The target is a BT-3987-like N-terminal domain-containing protein from Bacteroidales: MKNNLIMLLCVLLFISCKDDEQMQYAKIYFPLATWAEKSDFFIANFDYEKDTTFIIGTYCGGSIPVPQDVKVSIGLATDSLQKLQVKDPSFANYEVLPESSYEIIPSDMVTVIKKNTNRGDLQVIFRTTELDPAKRYVLPLCINSTSHYELAPQHSYLFFGIKKQ

The starting design is a 91-residue minibinder: SKHDIILPLDYPPAKIDFKDGKVTNLGIPALKDNKLPDAEDVKDYFSKLKGIEVSAKGDTVYIKTKDGEAKLKLAKADKKKKVLKVEVEDL

Here is the predicted structure of the unmutated complex.
């Protein structure tokens, strides 16, 4: 009986050590989407007389910094944007940002949350001087996949709206 | 060249990257309680990095590295949007 209890305890400790290095319920999301007033639609005021770079982060919201690199693949969410604009007319005057007016770095839209950190960034360069200052635009983003952990149930989309300052 | 870089207030440690003489990436740590850094705070952050000459006057930080030289003007922060706008002039 004593030896069986010790063996059971060792097995329980062994199972506990196999958990994701004590990471608990890590979720991947766009922090900027949490700052949107509604619907993950963040609106920025740009000075259309200058080009603008926006640093857009992804974040792992678990209990510790990530114990290994986490690759986060970002994509365009044009269909989800269209559905949102039908559902909520307050966003209907935002026009999808032309592909020629922005550049995303890295160009494959894969960022890395490095080991022992919490965020990985994309750099979005807007060629704002080439845009119509009388119009509003939106870059619809989503998290396609991650190498580890799950997407958060909210804020895995970011509808990045821009308008003249 | 003049351009803006906009940082979320939950941004990474101090960092500046140049490509072809232009600033392409920038990190400025928030102060405690997400308080906005001023130019002296930014100067202090960057002065700890190797290979960077940095000074501050008013709302402007001057940075020189082997890869580029820039003026960073800390423009009005938008606390409602939780962002810091930095006006960059590549020199």
């Amino acid at each position: 009986m004593k030896n069986n209890l010790i063996m059971l305890l060792c097995v329980l400790l062994f199972i506990s050590c196999k958990d994701d290095e004590q990471m608990q319920y890590a979720k991947i999301y766009f922090p900027l989407a949490t700052w949107a007033e509604k619907s993950d639609f963040f609106i920025a005021n740009f000075d259309y007389e200058k080009d603008t770079t926006f640093i857009i982060g992804t974040y792992c919201g678990g209990s510790i910094p990530v114990p290994q690199d986490v690759k986060v693949s970002i994509g365009l969410a044009t269909d989800s944007l269209q559905k949102l604009q039908v559902k909520d007319p307050s966003f209907a005057n935002y026009e999808v940002l032309p592909e020629s007016s922005y550049e995303i770095i890295p160009s494959d839209m894969v960022t890395v949350i490095k080991k022992n950190t919490n965020r990985g960034d994309l750099q979005v360069i807007f060629r704002t001087t080439e845009l119509d200052p009388a119009k509003r635009y939106v870059l619809p983003l989503c998290i396609n996949s991650t190498s580890h952990y799950e997407l958060a149930p909210q804020h895995s989309y970011l509808f990045f709206g821009i308008k003249k300052q | 060249s003049k351009h803006d870089i906009i940082l979320p207030l939950d941004y990474p440690p101090a960092k500046i990257d140049f490509k072809d003489g232009k600033v392409t990436n920038l990190g400025i740590p928030a102060l405690k309680d997400n308080k906005l850094p001023d130019a002296e705070d930014v100067k202090d952050y960057f002065s700890k990095l190797k290979g960077i000459e940095v000074s501050a006057k008013g709302d402007t930080v001057y940075i020189k590295t082997k890869d580029g030289e820039a003026k960073l003007k800390l423009a009005k922060a938008d606390k409602k949007k939780k962002v810091l706008k930095v006006e960059v002039e590549d020199l």

At the site, the binder's first strand pairs with a target strand, with backbone hydrogen bonds running from binder Asp4 and Ile6 to target Asp51, Thr53 and Ile55. Around this pairing, the target offers aromatic side chains (Trp35, Phe42, Phe46, Phe54) and polar ones (Lys50, Arg119, Asp121, Gln123). All structures and outcomes here are computed predictions, not measurements, and real binding may differ.

The first step, p.Ile5Val, is flagged for a large drop in predicted affinity. Binder Ile5 only grazes target Thr53 and Ile55, yet with valine the binder cannot be placed reliably. Such light contacts do not explain so large a loss. The starting design remains the running best.

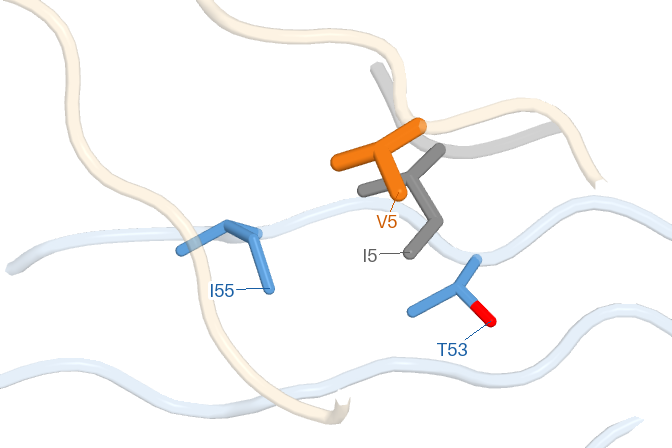
Binder change p.Ile5Val beside target Thr53 and Ile55, with the old side chain gray, the new one orange and target residues blue. These views use one predicted model apiece and draw its polar contacts as dashes; the text goes by what most predictions agree on, which may be fewer bonds.

Applied to the starting design, p.Val83Phe yields a tighter predicted binder. In the binder's seventh strand, valine scarcely reaches target Phe42 and Phe54, whereas phenylalanine rests against both and against Leu32. Better filling of this hydrophobic patch probably outweighs losses elsewhere, including hydrogen bonds from binder Lys81 and Lys85. The change is carried forward into the running best.

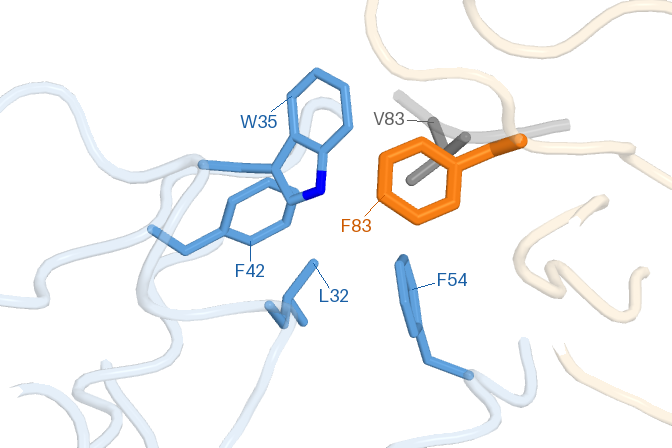
Change p.Val83Phe among target Leu32, Trp35, Phe42 and Phe54.

With p.Asn25Tyr in place, predicted binding falls sharply. Binder Asn25, in the third strand, lies against target Gln123. Tyrosine keeps that contact, reaches target Ile55 and forms a hydrogen bond to Asp121. The contacts alone would suggest a gain, so they leave this result unexplained, and the change is dropped.

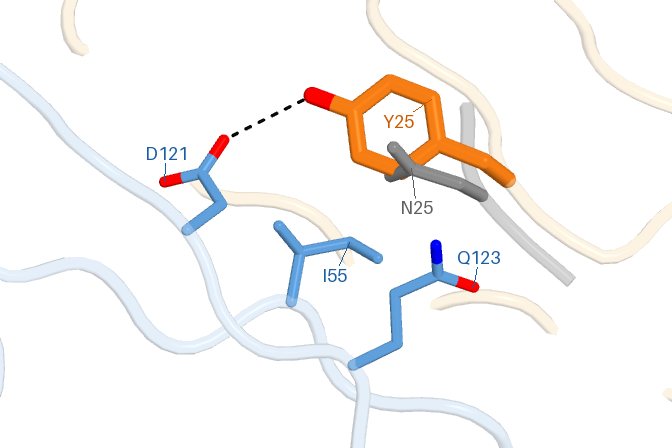
Change p.Asn25Tyr with target Ile55, Asp121 and Gln123.

The sequence containing p.Leu26Ala is predicted to bind far more loosely. Binder Leu26 only brushes target Ile55, but the alanine variant has no dependable docked arrangement. Leucine may be supporting the binder's own fold, and it stays.

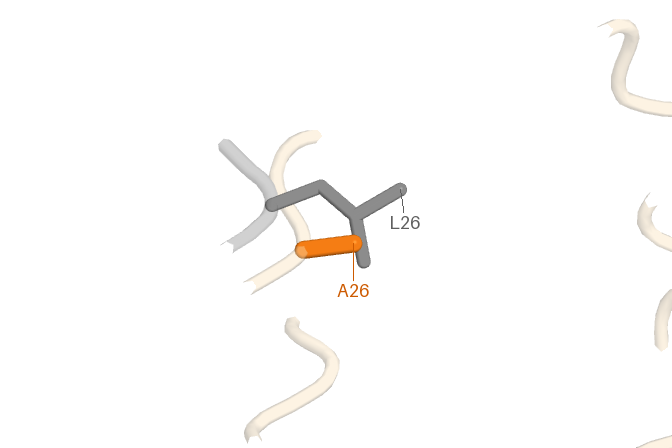
Change p.Leu26Ala, with no target residue near enough to draw.

If p.Glu87Arg is made, binding is expected to be much poorer. Binder Glu87 forms a salt bridge with target Lys50 in the starting design and still lies just within reach in the running best. Arginine leaves the complex uncertain, plausibly because it brings one positive charge toward another. Glutamate is retained.

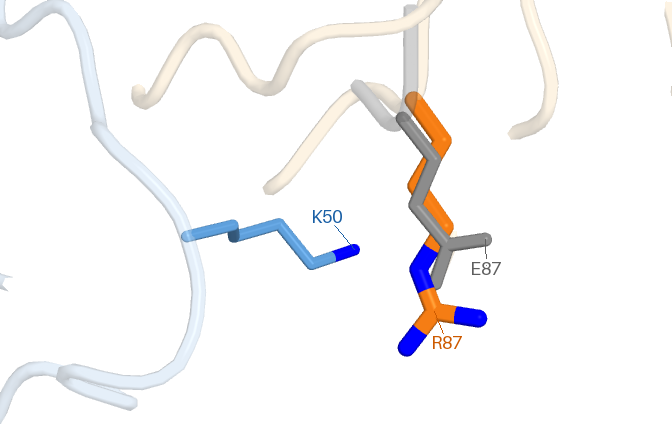
Change p.Glu87Arg beside target Lys50.

Variant p.Lys80Phe is predicted to be affinity-lowering. Lys80, in a binder loop, skims target Trp35, while phenylalanine finds no lasting partner. Elsewhere, binder Pro8 gains contact with target Ile55 and Arg119, but binder Ile6 loses target Phe46. Placing one aromatic ring near another does not ensure that they stack, and the change is set aside.

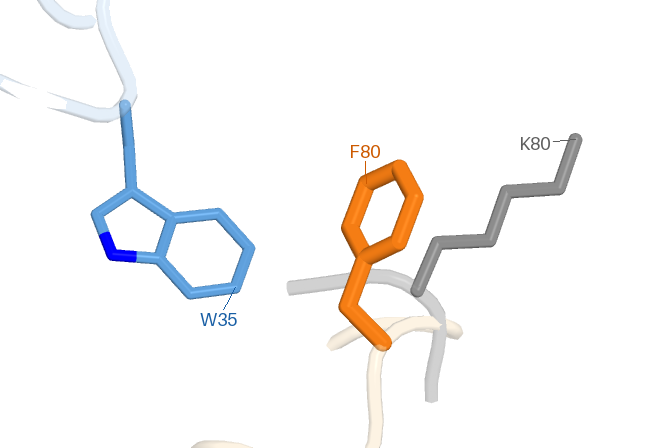
Change p.Lys80Phe beside target Trp35.

The step p.Ile6Glu is flagged for a steep decline in computed affinity. Binder Ile6 nestles against target Phe46, Thr52 and Phe54 while its backbone joins the strand pairing. With glutamate, no credible complex emerges. Burying a charge on this largely nonpolar surface would strip it of water with little compensation, which is the likely problem.

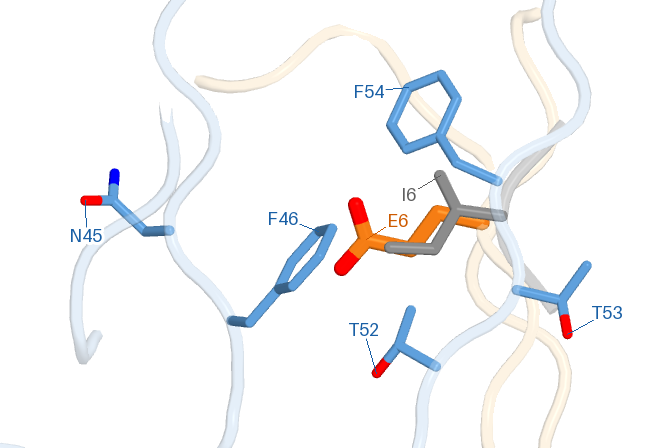
Change p.Ile6Glu, overlaid on the earlier design's pose, with target Phe46, Thr52 and Phe54.

Applied to the running best, p.Ile5Lys+p.Ile6Lys+p.Asp10Leu yields a far looser predicted binder. Beforehand, binder Ile5 leans on target Thr53 and Ile55, binder Ile6 occupies its aromatic patch, and the binder's loop residue Asp10 has no stable partner. Afterward, the binder's placement is unresolved. Charging the hydrophobic strand is a reasonable suspect, though this step cannot separate the three changes.

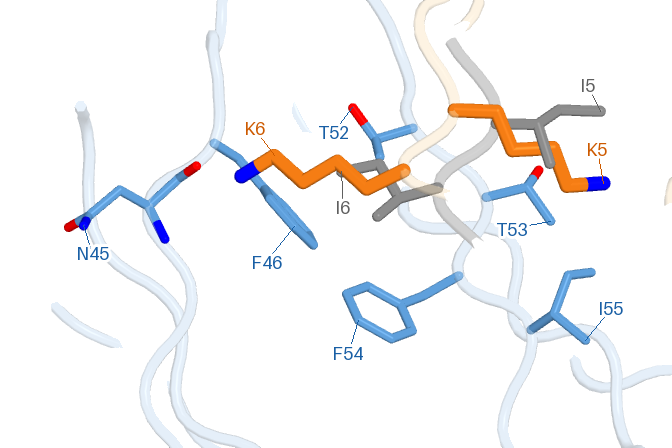
Changes p.Ile5Lys+p.Ile6Lys, overlaid on the earlier design's pose, with target Phe46, Thr53, Phe54 and Ile55.

With p.Lys80Glu in place, modelled binding falls. Glutamate grazes target Trp35 just as lysine does, and binder Asp4 no longer sits near the like charge of target Asp47. Neither observation accounts for the loss. The loop may prefer a positive charge here, and lysine stays.

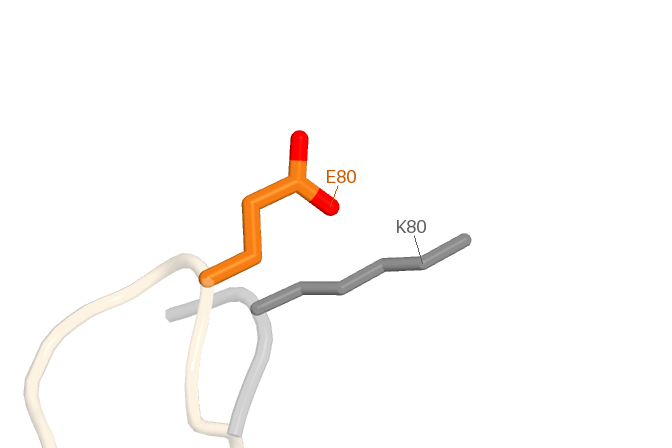
Change p.Lys80Glu, with no target residue within drawing distance.

The sequence containing p.Lys81Ile is expected to bind more loosely. In the running best, the binder's loop residue Lys81 makes no persistent contact, whereas isoleucine settles against target Trp35 and Phe42. The added packing does not explain the outcome; perhaps a beta-branched side chain suits this loop poorly. The change is not kept.

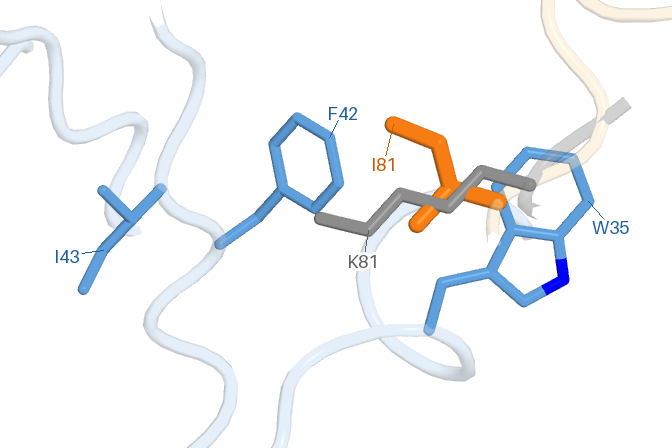
Change p.Lys81Ile with target Trp35, Phe42 and Ile43.

If p.Asp10Trp+p.Tyr11Trp+p.Glu87Arg is made, binding is predicted to be much poorer. Binder Asp10 and Tyr11 have no consistent target partners, binder Glu87 is at the edge of contact with target Lys50, and the variant cannot be docked with confidence. Because p.Glu87Arg is already very damaging alone, this step says little about the tryptophans.

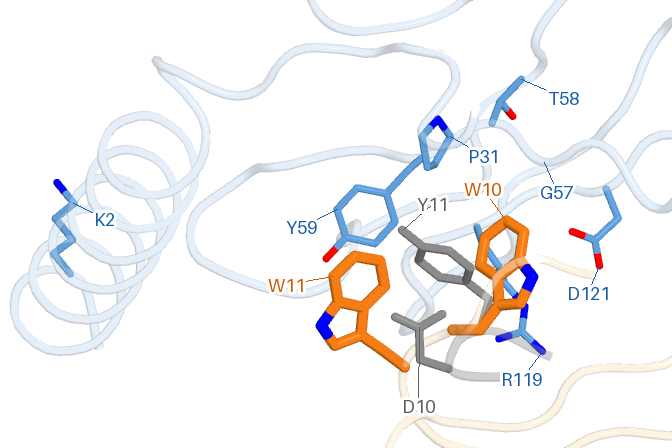
Changes p.Asp10Trp+p.Tyr11Trp with target residues including Tyr59, Arg119 and Asp121.

Variant p.Lys80Leu is computed to be affinity-lowering. Leucine gives up lysine's faint contact with target Trp35, while binder Ile6 and Thr24 lose touch with target Phe46 and Ile105, respectively. Aromatic, acidic and aliphatic replacements all fare worse, suggesting that lysine's charge or flexibility contributes something its contacts do not reveal.

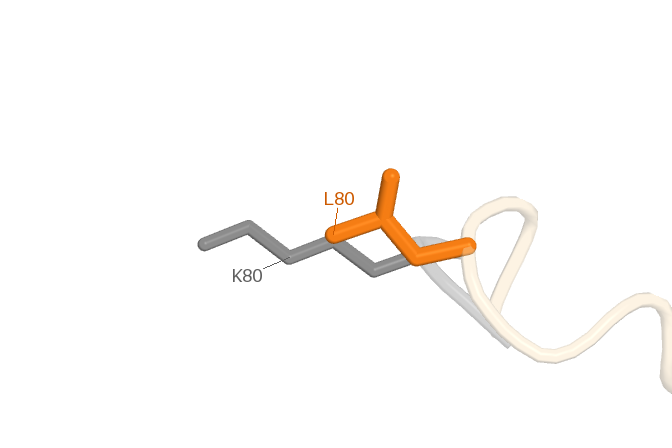
Change p.Lys80Leu, with no target residue close enough to appear.

The step p.His3Arg+p.Ile6Tyr+p.Asn25Gln is flagged for a large fall in predicted affinity. All three original binder residues meet the target: His3 at Asp51, Ile6 at Phe46, Thr52 and Phe54, and Asn25 at Gln123. The variant has no trustworthy bound position. Tyrosine may be too bulky for position 6, but the other changes could share the responsibility.

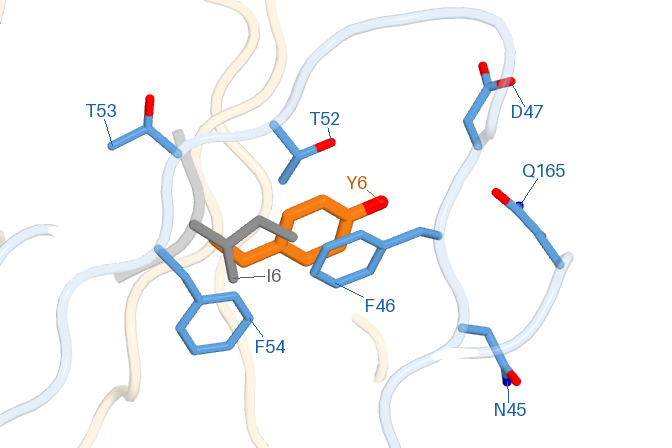
Change p.Ile6Tyr with target residues including Phe46, Thr52 and Phe54.

Applied to the running best, p.Asn25Trp yields a much looser binder in the prediction. Asparagine's contact with target Gln123 gives way to an ill-defined complex. Together with the tyrosine result, this suggests that binder position 25 accommodates large rings poorly. The running best still carries only p.Val83Phe.

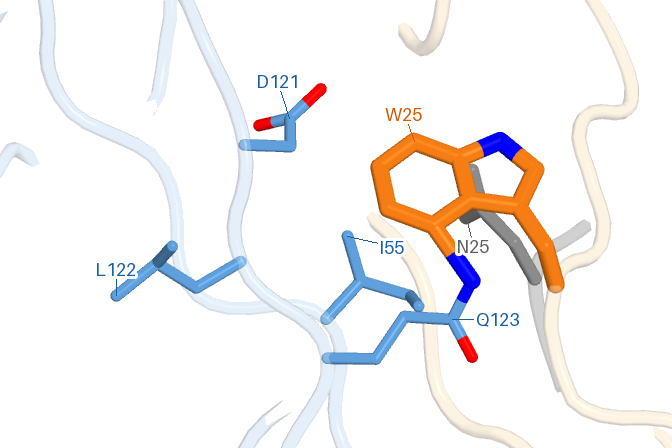
Change p.Asn25Trp with target Ile55, Asp121, Leu122 and Gln123.

With p.Tyr11Glu+p.Gly27Lys+p.Phe83Leu in place, predicted binding rises sharply. Binder Glu11, like the tyrosine before it, has no steady partner. In the third strand, binder Lys27 just reaches target Asp121, where glycine made no stable contact. Binder Leu83 keeps target Phe54 but releases Leu32 and Phe42. Elsewhere, binder Pro8 now meets target Ile55 and Arg119, binder Asp10 also lies against Arg119, and binder Thr24 loses target Ile105.

The new charges may complement target Arg119 and Asp121, or the smaller leucine may let the binder settle differently. No variant isolates these changes, so none can take the credit. All three are carried forward as the running best.

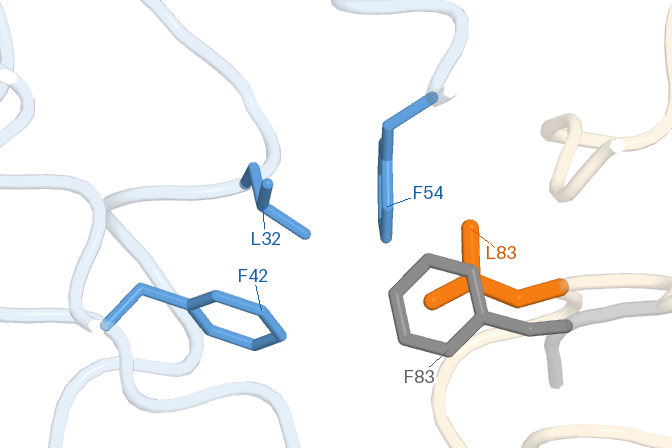
Change p.Phe83Leu with target Leu32, Phe42 and Phe54.

The sequence containing p.Leu83Ala is predicted to bind far more loosely. Binder Leu83 presses against target Phe54, and with alanine the binder finds no reliable seat. A methyl group is probably too short to reach this patch, consistent with the earlier gain from valine to phenylalanine. Leucine stays.

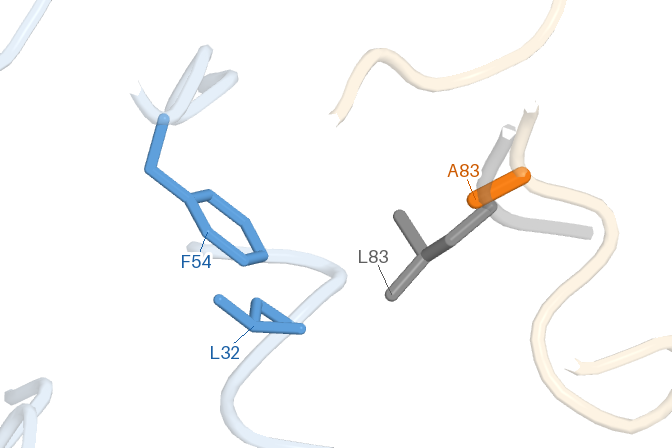
Change p.Leu83Ala with target Leu32 and Phe54.

If p.His3Met+p.Ile6Val+p.Leu83Met is made, binding is expected to be much poorer. Binder Met3 skims target Asp51 and Thr53, where histidine skimmed Lys50 and Asp51, and binder Met83 retains target Phe54. Binder Val6 preserves the backbone hydrogen bonds and its contact with target Phe54, but loses Phe46 and Thr52. Binder Ile5 and Asp10 also lose their packing against target Ile55 and Arg119, respectively. Thinner packing along the strand is a plausible cause, although no single change can be blamed, and the variant is dropped.

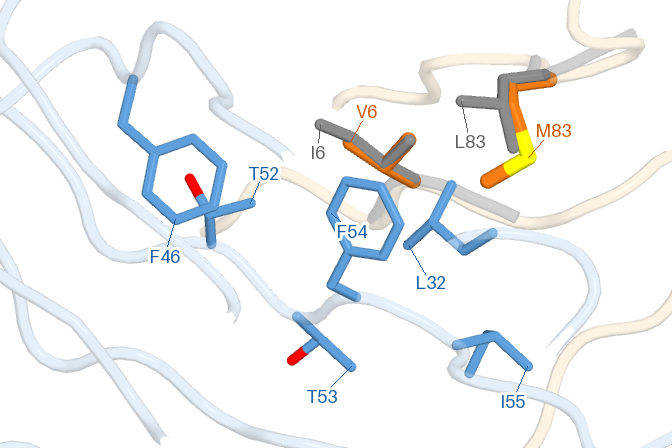
Changes p.Ile6Val+p.Leu83Met with target residues including Leu32, Phe46, Thr52 and Phe54.

The overall best design carries p.Tyr11Glu+p.Gly27Lys+p.Val83Leu relative to the start, and is predicted to bind far better, with a confidently modelled interface: SKHDIILPLDEPPAKIDFKDGKVTNLKIPALKDNKLPDAEDVKDYFSKLKGIEVSAKGDTVYIKTKDGEAKLKLAKADKKKKLLKVEVEDL

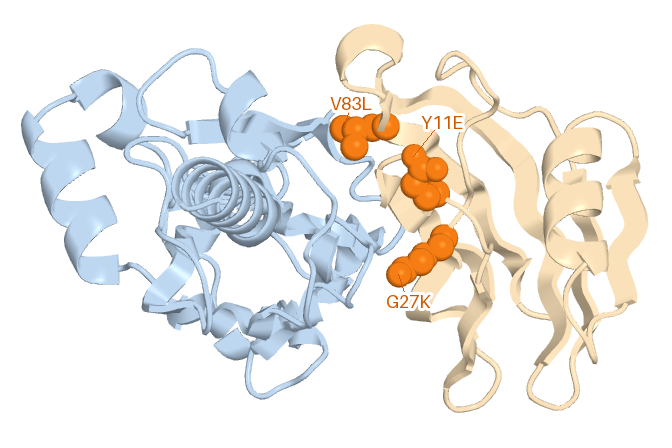
The whole final complex, with the target pale blue, the binder pale orange and the side chains that differ from the start as orange spheres.

Against this target, the predictions favor a binder strand that pairs with the target backbone at Asp51, Thr53 and Ile55 and covers the neighboring surface with hydrophobic side chains. Binder Ile6 sits at the center, against target Phe46, Thr52 and Phe54, while binder Ile5, Leu7 and Pro8 gather around target Ile55. They also favor a substantial hydrophobic residue at binder position 83, such as leucine or phenylalanine, to reach target Phe54.

Around that core, the favored design is polar. Binder Asp4 and Asp10 form salt bridges with target Lys50 and Arg119, respectively, and binder Asn25 meets target Gln123. Binder Lys80 and Lys81 lie against target Trp35, with Lys81 also reaching Phe42. The binder's Leu26 and Glu87 are worth keeping despite their slight contacts, while Glu11 and Lys27 are supported only as a set with Leu83.

The predictions argue against a charge at binder position 6, shortening Ile5 or Leu26, alanine at 83, large rings at 25, arginine at 87, and the tested replacements of the loop lysines. Extra contacts at the rim do not by themselves improve predicted binding.